# Fitting a nanobody to a DUF3024 protein

A protein surface that mixes oily and charged side chains poses two chemical problems at once. A binder must cover the nonpolar patches closely, yet give any polar group it buries a partner to replace water. The target here, a DUF3024 domain-containing protein from an unclassified Shewanella, presents such a surface. All structures and outcomes below are computed predictions, untested by experiment.

Target sequence: MAISEFEIKRCEKELDKFIDEHRPPVHVRDQLDISYQIENQSVVLFEIRANFRNPSEKLDIPIAKATYVKTQKVWKIYWQKSDLKWHVYEPVATVKHLEDFLNVVGQNEYDCFFS

Starting nanobody: QVQLQESGGGLVQAGGSLRLSCAASGNIDPPPWMGWYRQAPGKERELVASIFFVGITNYADSVKGRFTISRDNAKNTVYLQMNSLKPEDTAVYYCAAGQGGFLAYRLDRAGNFDYWGQGTQVTVSS

Structure prediction before any mutation:
Amino acid sequence: MAISEFEIKRCEKELDKFIDEHRPPVHVRDQLDISYQIENQSVVLFEIRANFRNPSEKLDIPIAKATYVKTQKVWKIYWQKSDLKWHVYEPVATVKHLEDFLNVVGQNEYDCFFS
Amino acid sequence: QVQLQESGGGLVQAGGSLRLSCAASGNIDPPPWMGWYRQAPGKERELVASIFFVGITNYADSVKGRFTISRDNAKNTVYLQMNSLKPEDTAVYYCAAGQGGFLAYRLDRAGNFDYWGQGTQVTVSS
């Protein structure tokens, strides 16, 4: 099931706040930034880096993903391992609110996100 | 795999200066994070300074204003300029490098660095 357009706007507000609070200084943003994408039932946070070998080219490096499970009314939290696949974030597998997901990512207590 | 090689340690009198270097090899791209930790006898290893590949730096309070970290991404090398050295700066200095992203590194979290050098001794005599 897709997240409704009204709920997308709410998610964007929370995500924009997270980005504004955590993005790097303006003068480095052409080489390093963070952003998000909302697709279907998922929010993906990612880091944007200039490609070292071709600086005009950008690389999107996934940080974390949260997928809303409507039947359970929770967000499932995932991180990407070196196999480039999404795995459940075992320390905190679900949260009720998107803000809780953003707090979990911002704390990064087990050093899984931002690899 | 990333391999780290420190250089520049030694004996210096209080008030003096040393410049440490650490070259990273084995990986073509520069590690996002590079930095220096130190460990004095009987003490836990502590952060001295770190630098992200775009030039963002962090320093331990005890070295702010005296130490300067810099990096040359083309050479995959990080430097620590240590000025106004004190006997309390005596320690083994370890180079470290990490693959974590911009937000993962919060340097108050031990173990954010994936690779470590063998260490170089810095001794500051009074």

Numbering runs sequentially along each chain, without an antibody numbering scheme. At the start, the binder's first loop, CDR1, faces target Arg49, Phe52 and Arg53. CDR2 lies against target Val28, Gln31, Leu32 and Arg49, and CDR3 reaches target His22, Pro24, Glu47 and Phe114, among others. Every change is made in the binder, and each mutant is compared with the working design, the best so far.

## The CDR1 edge and the CDR3 loop

If you make Asp29Pro/Pro32Leu, predicted binding goes down. In CDR1, Asp29 forms a salt bridge with target Arg53, and Pro32 rests against target Arg49. The mutant cannot be placed reliably on the target. Moving a proline may reshape the loop, but the two changes cannot be judged separately, and neither is kept.

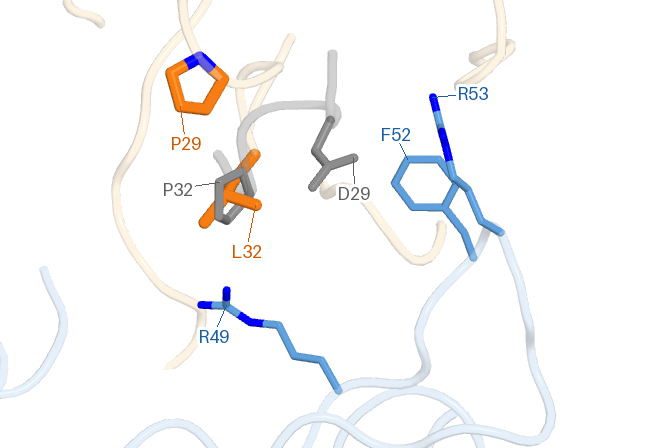
Asp29Pro/Pro32Leu near target Arg49, Phe52 and Arg53, with old side chains in gray, new ones in orange and target residues in blue. The close-ups each come from a single predicted structure, whose polar contacts are dashed; the text follows the consensus of the predictions, so the two can differ.

Given Leu107Arg, the binder will likely bind no differently. Leu107 in CDR3 has no lasting contact, whereas arginine hydrogen-bonds to the backbone of target Gly106. Meanwhile binder Ile28 and Pro32 lose their packing and binder Arg109 loses its bond to target Gln107, which may cancel the benefit. The starting design stays.

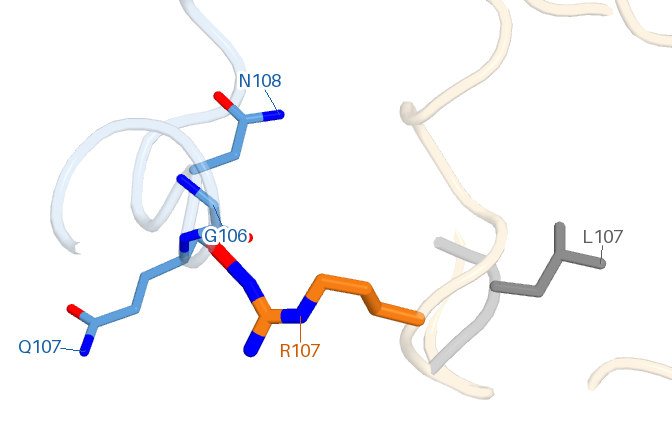
Leu107Arg near target Gly106, Gln107 and Asn108, with the old binder laid onto the new pose.

Once Phe102Trp/Leu107Arg is in the sequence, predicted affinity is far higher. Like phenylalanine, Trp102 touches target Pro24 and Leu32 and bonds through its backbone to target Glu47. Its larger ring also reaches target Arg23 and Pro25, and it hydrogen-bonds to the backbone of target His22. Binder Arg107 now bonds to the backbone of target Gln107 and Asn108 and pairs with target Asp111, while binder Leu103 gains target Ile63.

Since Leu107Arg alone did little, the gain seems to need tryptophan at this stage, perhaps in cooperation with the arginine. This mutant becomes the working design.

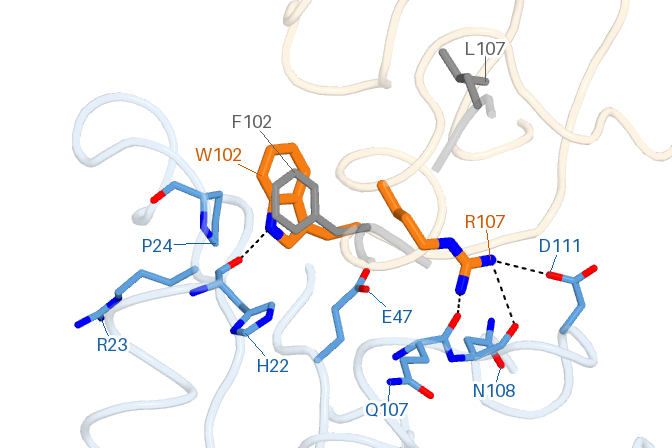
Phe102Trp/Leu107Arg with target His22, Arg23, Pro24, Glu47, Gln107, Asn108 and Asp111.

## CDR2 and the glycines of CDR3

Relative to the working design, Thr57Ala is predicted to favor complex formation. Neither side chain at this CDR2 position holds a steady contact with the target, so the contacts do not explain the gain. Ala57 is carried forward.

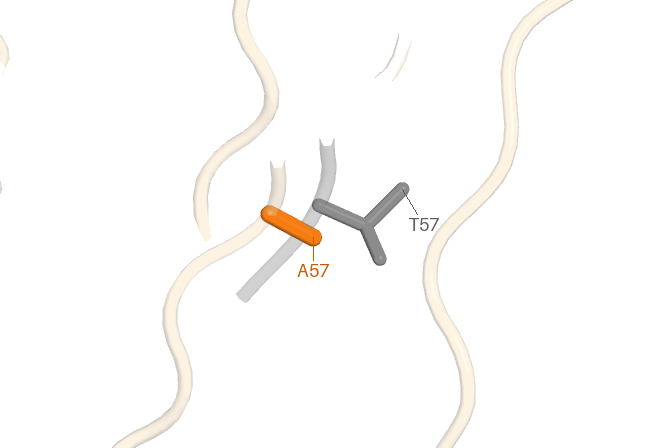
Thr57Ala, with no target residue close enough to be drawn.

If you make Val54Ile/Gly100Asn, modelled binding drops steeply. Binder Val54 nestles against target Val28, Gln31 and Leu32, and binder Gly100 just grazes target Arg49, Phe114 and Ser115. The mutant has no dependable pose. Both changes add bulk, so either could crowd the interface, and both are discarded.

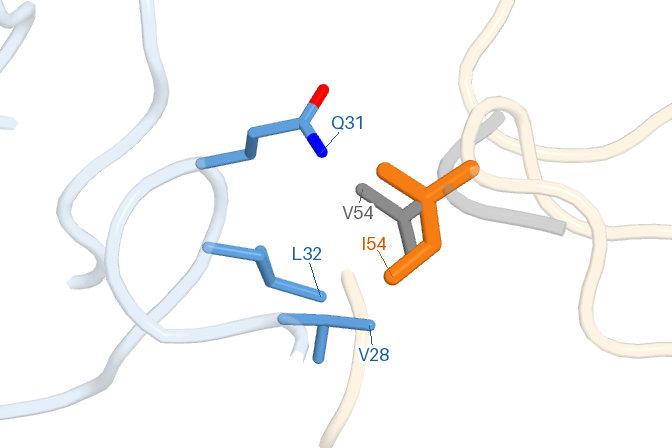
Val54Ile beside target Val28, Gln31 and Leu32.

With Gly101Leu, the binder is expected to bind far worse. Gly101 makes a backbone-to-backbone hydrogen bond with target Phe114, and with leucine no convincing complex emerges. Glycine lets two chains approach closely and adopts backbone angles that other residues resist, and either property may matter here. Gly101 stays.

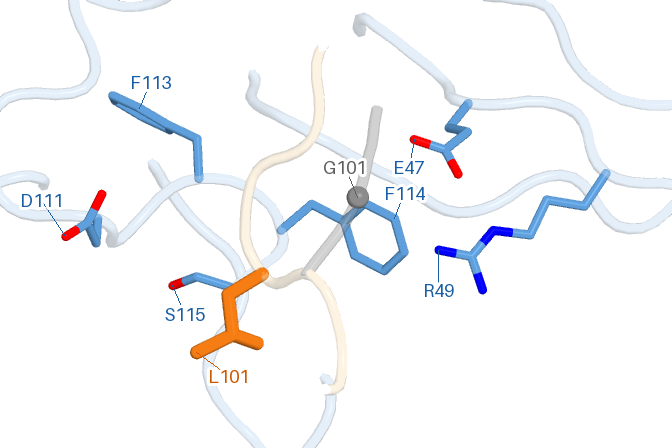
Gly101Leu laid onto the earlier design's pose, near target Glu47, Arg49, Phe114 and Ser115.

## The target's arginines and the surface around His22

Once Pro32Asp is in place, computed affinity is higher. Proline only leans on target Arg49, while aspartate forms a salt bridge with it. Answering that positive charge with a carboxylate probably accounts for the gain, and Asp32 joins the working design.

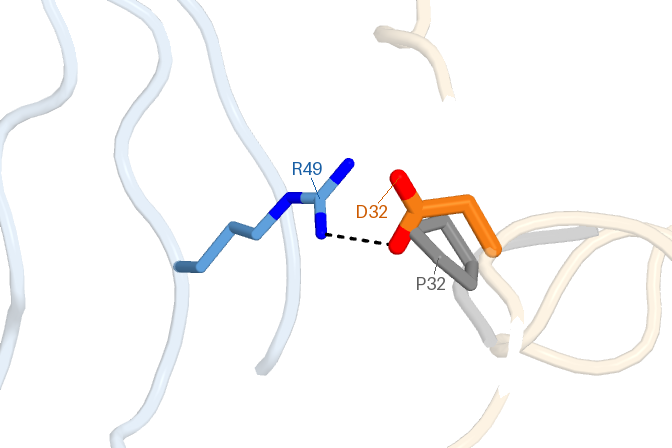
Pro32Asp beside target Arg49.

Trp102Leu is predicted to disfavor complex formation. Leucine keeps the contacts with target Pro24, Leu32 and Glu47 but gives up those with His22, Arg23 and Pro25. Binder Ile56 and Arg106 lose contacts too, although binder Asn112 gains a bond to target Asp111. A branched side chain may cover this surface less well than a flat ring, and Trp102 stays.

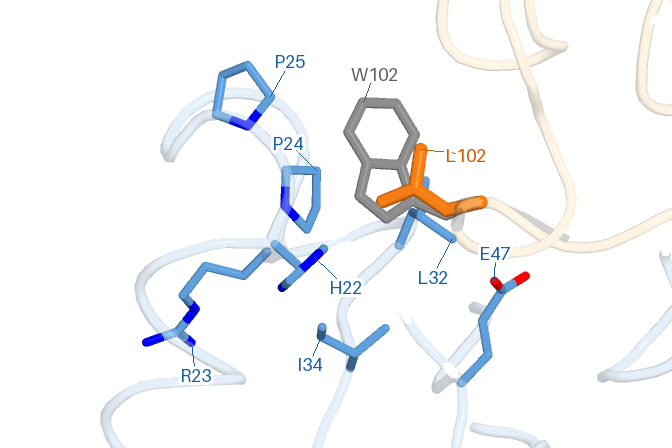
Trp102Leu with target His22, Arg23, Pro24, Pro25, Leu32 and Glu47.

If you make Trp33Ser/Arg106Leu/Gly111Ser, predicted binding goes up. Position 33 in CDR1 has no steady contact before or after. In CDR3, Leu106 still lies against target His22 but lacks arginine's bond to the backbone of target Glu21, and Ser111 adds a hydrogen bond to target Asp111.

The loop's contacts also shift. Binder Arg109 takes over the backbone bonds to target Gln107 and Asn108 from binder Arg107 and pairs with target Asp111, while binder Gly100 loses a bond to target Arg49. No single change can be credited, and all three are carried forward.

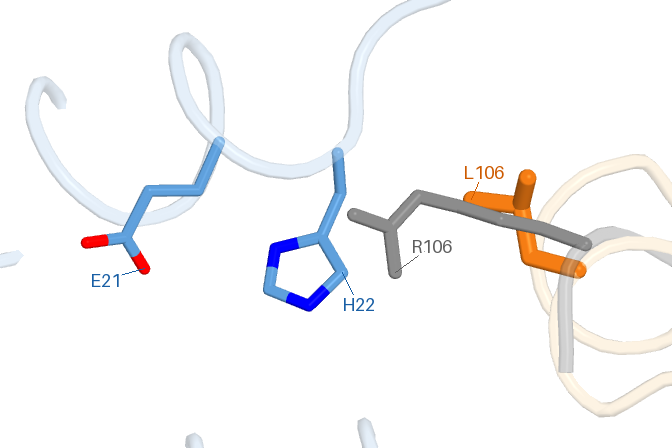
Arg106Leu beside target Glu21 and His22.

Given Asp29Phe, the binder will likely bind about as well as before. The salt bridge to target Arg53 disappears, and phenylalanine finds no steady partner. That ion pair may be worth little, as is common when water competes for both charges. The working design keeps Asp29.

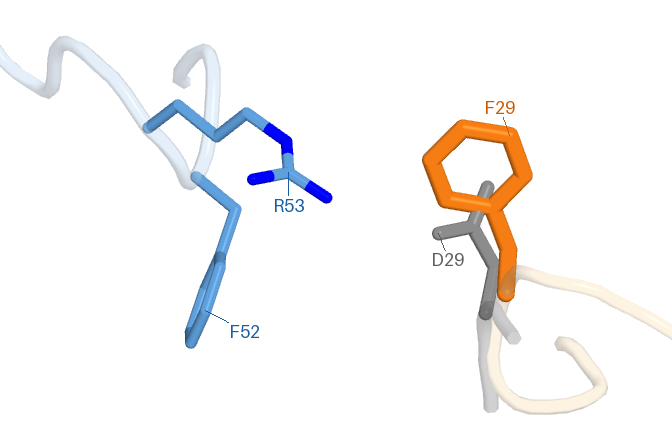
Asp29Phe near target Phe52 and Arg53.

Once Trp102Gly is in the sequence, expected affinity is far lower. Only the backbone bond to target Glu47 survives at this position. Binder Tyr105 picks up target Pro24, and binder Leu103 trades target Phe18 for Ile34 and Phe114, but these shifts apparently cannot replace the missing ring. The change is dropped.

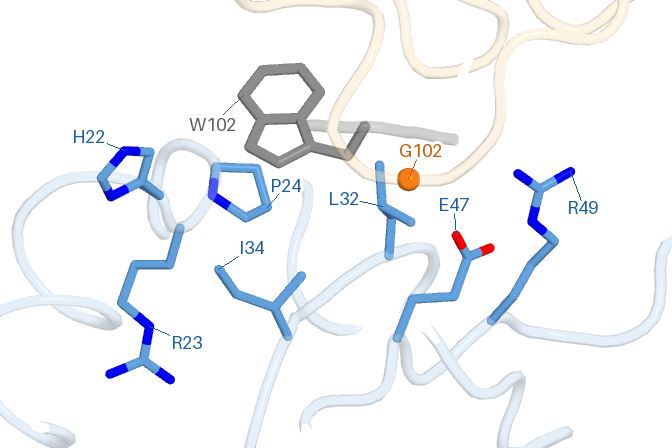
Trp102Gly with target His22, Arg23, Pro24, Leu32, Glu47 and Arg49.

## The CDR3 flank and the CDR2 patch

Relative to the working design, Ala104Lys seems to leave modelled complex formation unaffected. Both side chains rest against target Ser115, and lysine gains no salt bridge. Its charged tip can presumably stay in water. Ala104 remains.

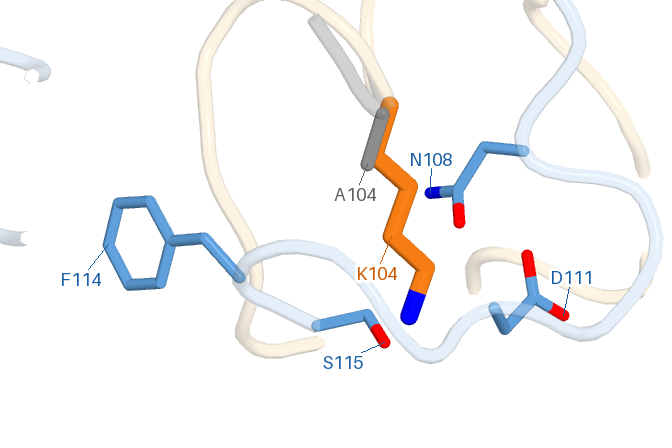
Ala104Lys near target Asn108, Asp111, Phe114 and Ser115.

If you make Asn58Leu/Asn112Ser/Phe113Tyr, predicted binding stays put. Binder positions 58 and 113 have no steady contact in either form. Ser112 hydrogen-bonds to target Asp111, which asparagine only brushes, yet the set brings no net benefit and is not adopted.

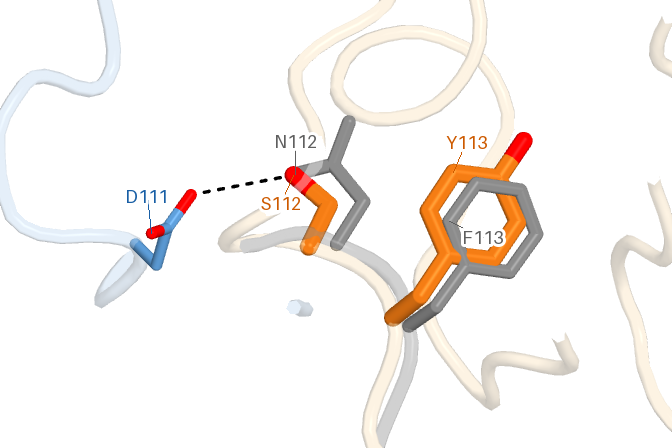
Asn112Ser/Phe113Tyr near target Asp111.

With Phe53Gln/Ile56Asn/Gly101Lys, the binder is expected to bind far worse. Binder Phe53 covers target Leu32 and Arg49, binder Ile56 meets target Pro25 and Val28, and binder Gly101 bonds to target Phe114. The mutant finds no reliable pose. Polar amides are poor substitutes on an oily patch, but replacing Gly101 was already very costly alone, so the CDR2 changes cannot be blamed with certainty. None is kept.

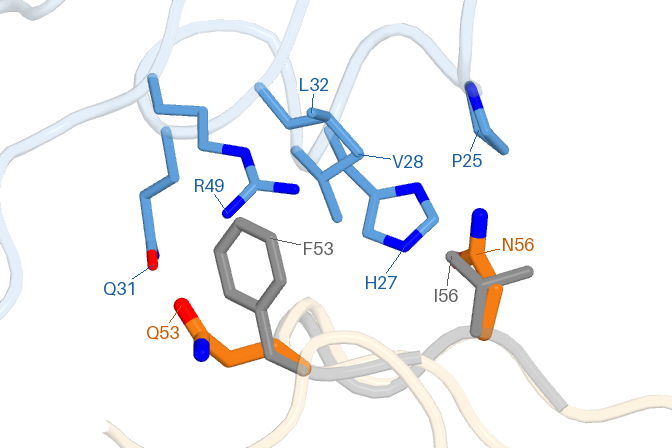
Phe53Gln/Ile56Asn laid onto the earlier design's pose, near target Pro25, Val28, Leu32 and Arg49.

Once Asp29Phe/Ile56Val/Ala110Glu is in place, computed affinity is essentially unchanged. Val56 preserves the packing on target Pro25 and Val28, Phe29 again forfeits the bridge to target Arg53, and position 110 has no steady contact either way. Binder Arg107 gains a bond to target His22 as binder Arg109 loses its bridge to target Asp111. The working design stands.

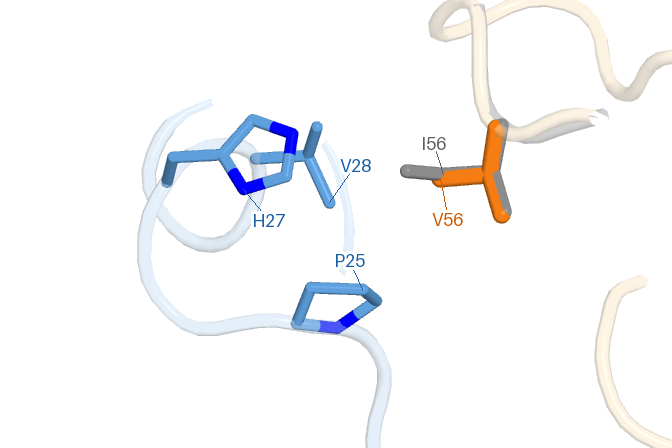
Ile56Val beside target Pro25, His27 and Val28.

## Nonpolar contacts around Phe18 and Leu32

Leu103Tyr is predicted to strongly disfavor complex formation. Leucine sits among target Phe18, His22 and Ile63. Tyrosine keeps His22 but loses the other two, instead meeting target Gly106 and Phe114 and bonding to the Gly106 backbone. The longer, polar-tipped ring probably cannot fit leucine's niche, and Leu103 stays.

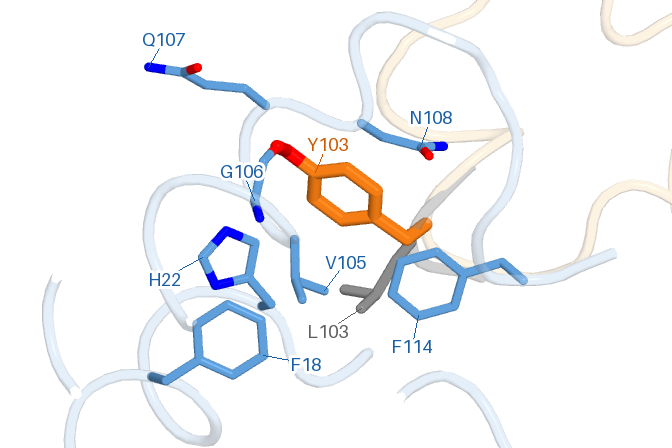
Leu103Tyr with target Phe18, His22, Gly106 and Phe114.

If you make Trp102Phe, modelled binding holds about level. Phenylalanine retains target Pro24, Leu32 and Glu47 but loses His22, Arg23 and Pro25, and binder Ile56 slips off target Val28. Leucine made the same direct contacts here and fared worse, so aromatic shape may matter more than tryptophan's extra hydrogen bond. Tryptophan's earlier advantage seems to depend on the surrounding sequence. Trp102 is retained.

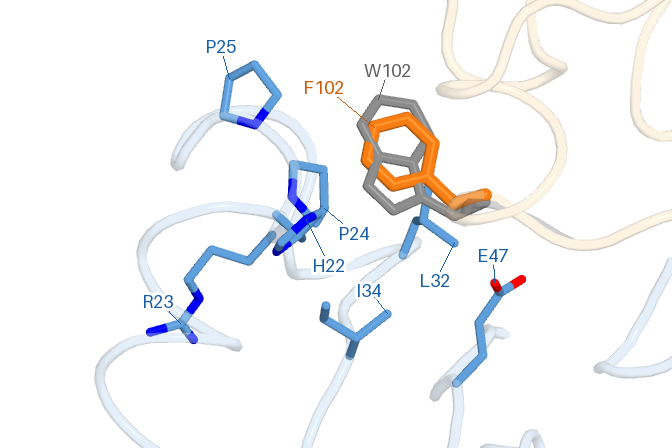
Trp102Phe with target His22, Arg23, Pro24, Pro25, Leu32 and Glu47.

Given Phe52Leu, the binder will likely bind far worse. Binder Phe52 in CDR2 presses against target Leu32, which the smaller leucine scarcely reaches. Binder Leu103 and Ala104 gain contact with target Phe114, and binder Arg107 bonds to target Gln107, but these apparently do not make up for the lost ring. Phe52 stays.

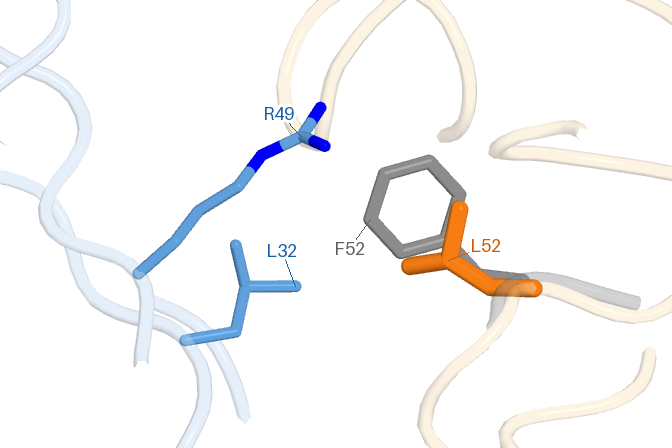
Phe52Leu near target Leu32 and Arg49.

## What this target wants

The best design carries Pro32Asp/Trp33Ser/Thr57Ala/Phe102Trp/Arg106Leu/Leu107Arg/Gly111Ser. It has a confidently modelled interface and is predicted to bind far better than the starting nanobody.

Final sequence: QVQLQESGGGLVQAGGSLRLSCAASGNIDPPDSMGWYRQAPGKERELVASIFFVGIANYADSVKGRFTISRDNAKNTVYLQMNSLKPEDTAVYYCAAGQGGWLAYLRDRASNFDYWGQGTQVTVSS

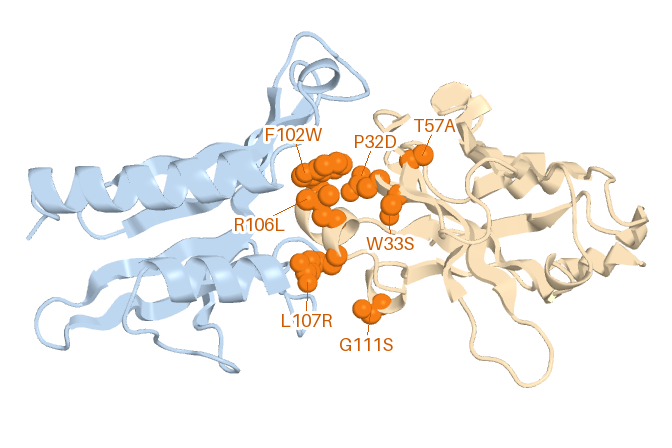
The final complex, with the target in pale blue, the binder in pale orange and side chains that differ from the start as orange spheres.

The predictions favor a closely fitted nonpolar center. In the binder, that means glycine at 101 against the backbone of target Phe114, an aromatic ring at 102 over target Pro24 and Leu32, leucine at 103 among target Phe18, His22 and Ile63, and phenylalanine at 52 on target Leu32. Binder Phe53, Val54 and Ile56 extend this patch, though their individual worth is not isolated.

Around that center, the predictions favor aspartate at binder position 32, opposite target Arg49, and alanine at 57, for reasons the contacts do not reveal. Binder Arg107, Arg109 and Ser111 supply hydrogen bond donors to the target's stretch from Gly106 to Asp111, while positions 29 and 104 tolerate quite different side chains.

The changes predicted to cost most are adding bulk at binder position 101, removing the ring at 52 or 102, and placing tyrosine at 103. An added hydrogen bond does not by itself promise a gain, especially when it comes at the expense of nonpolar fit.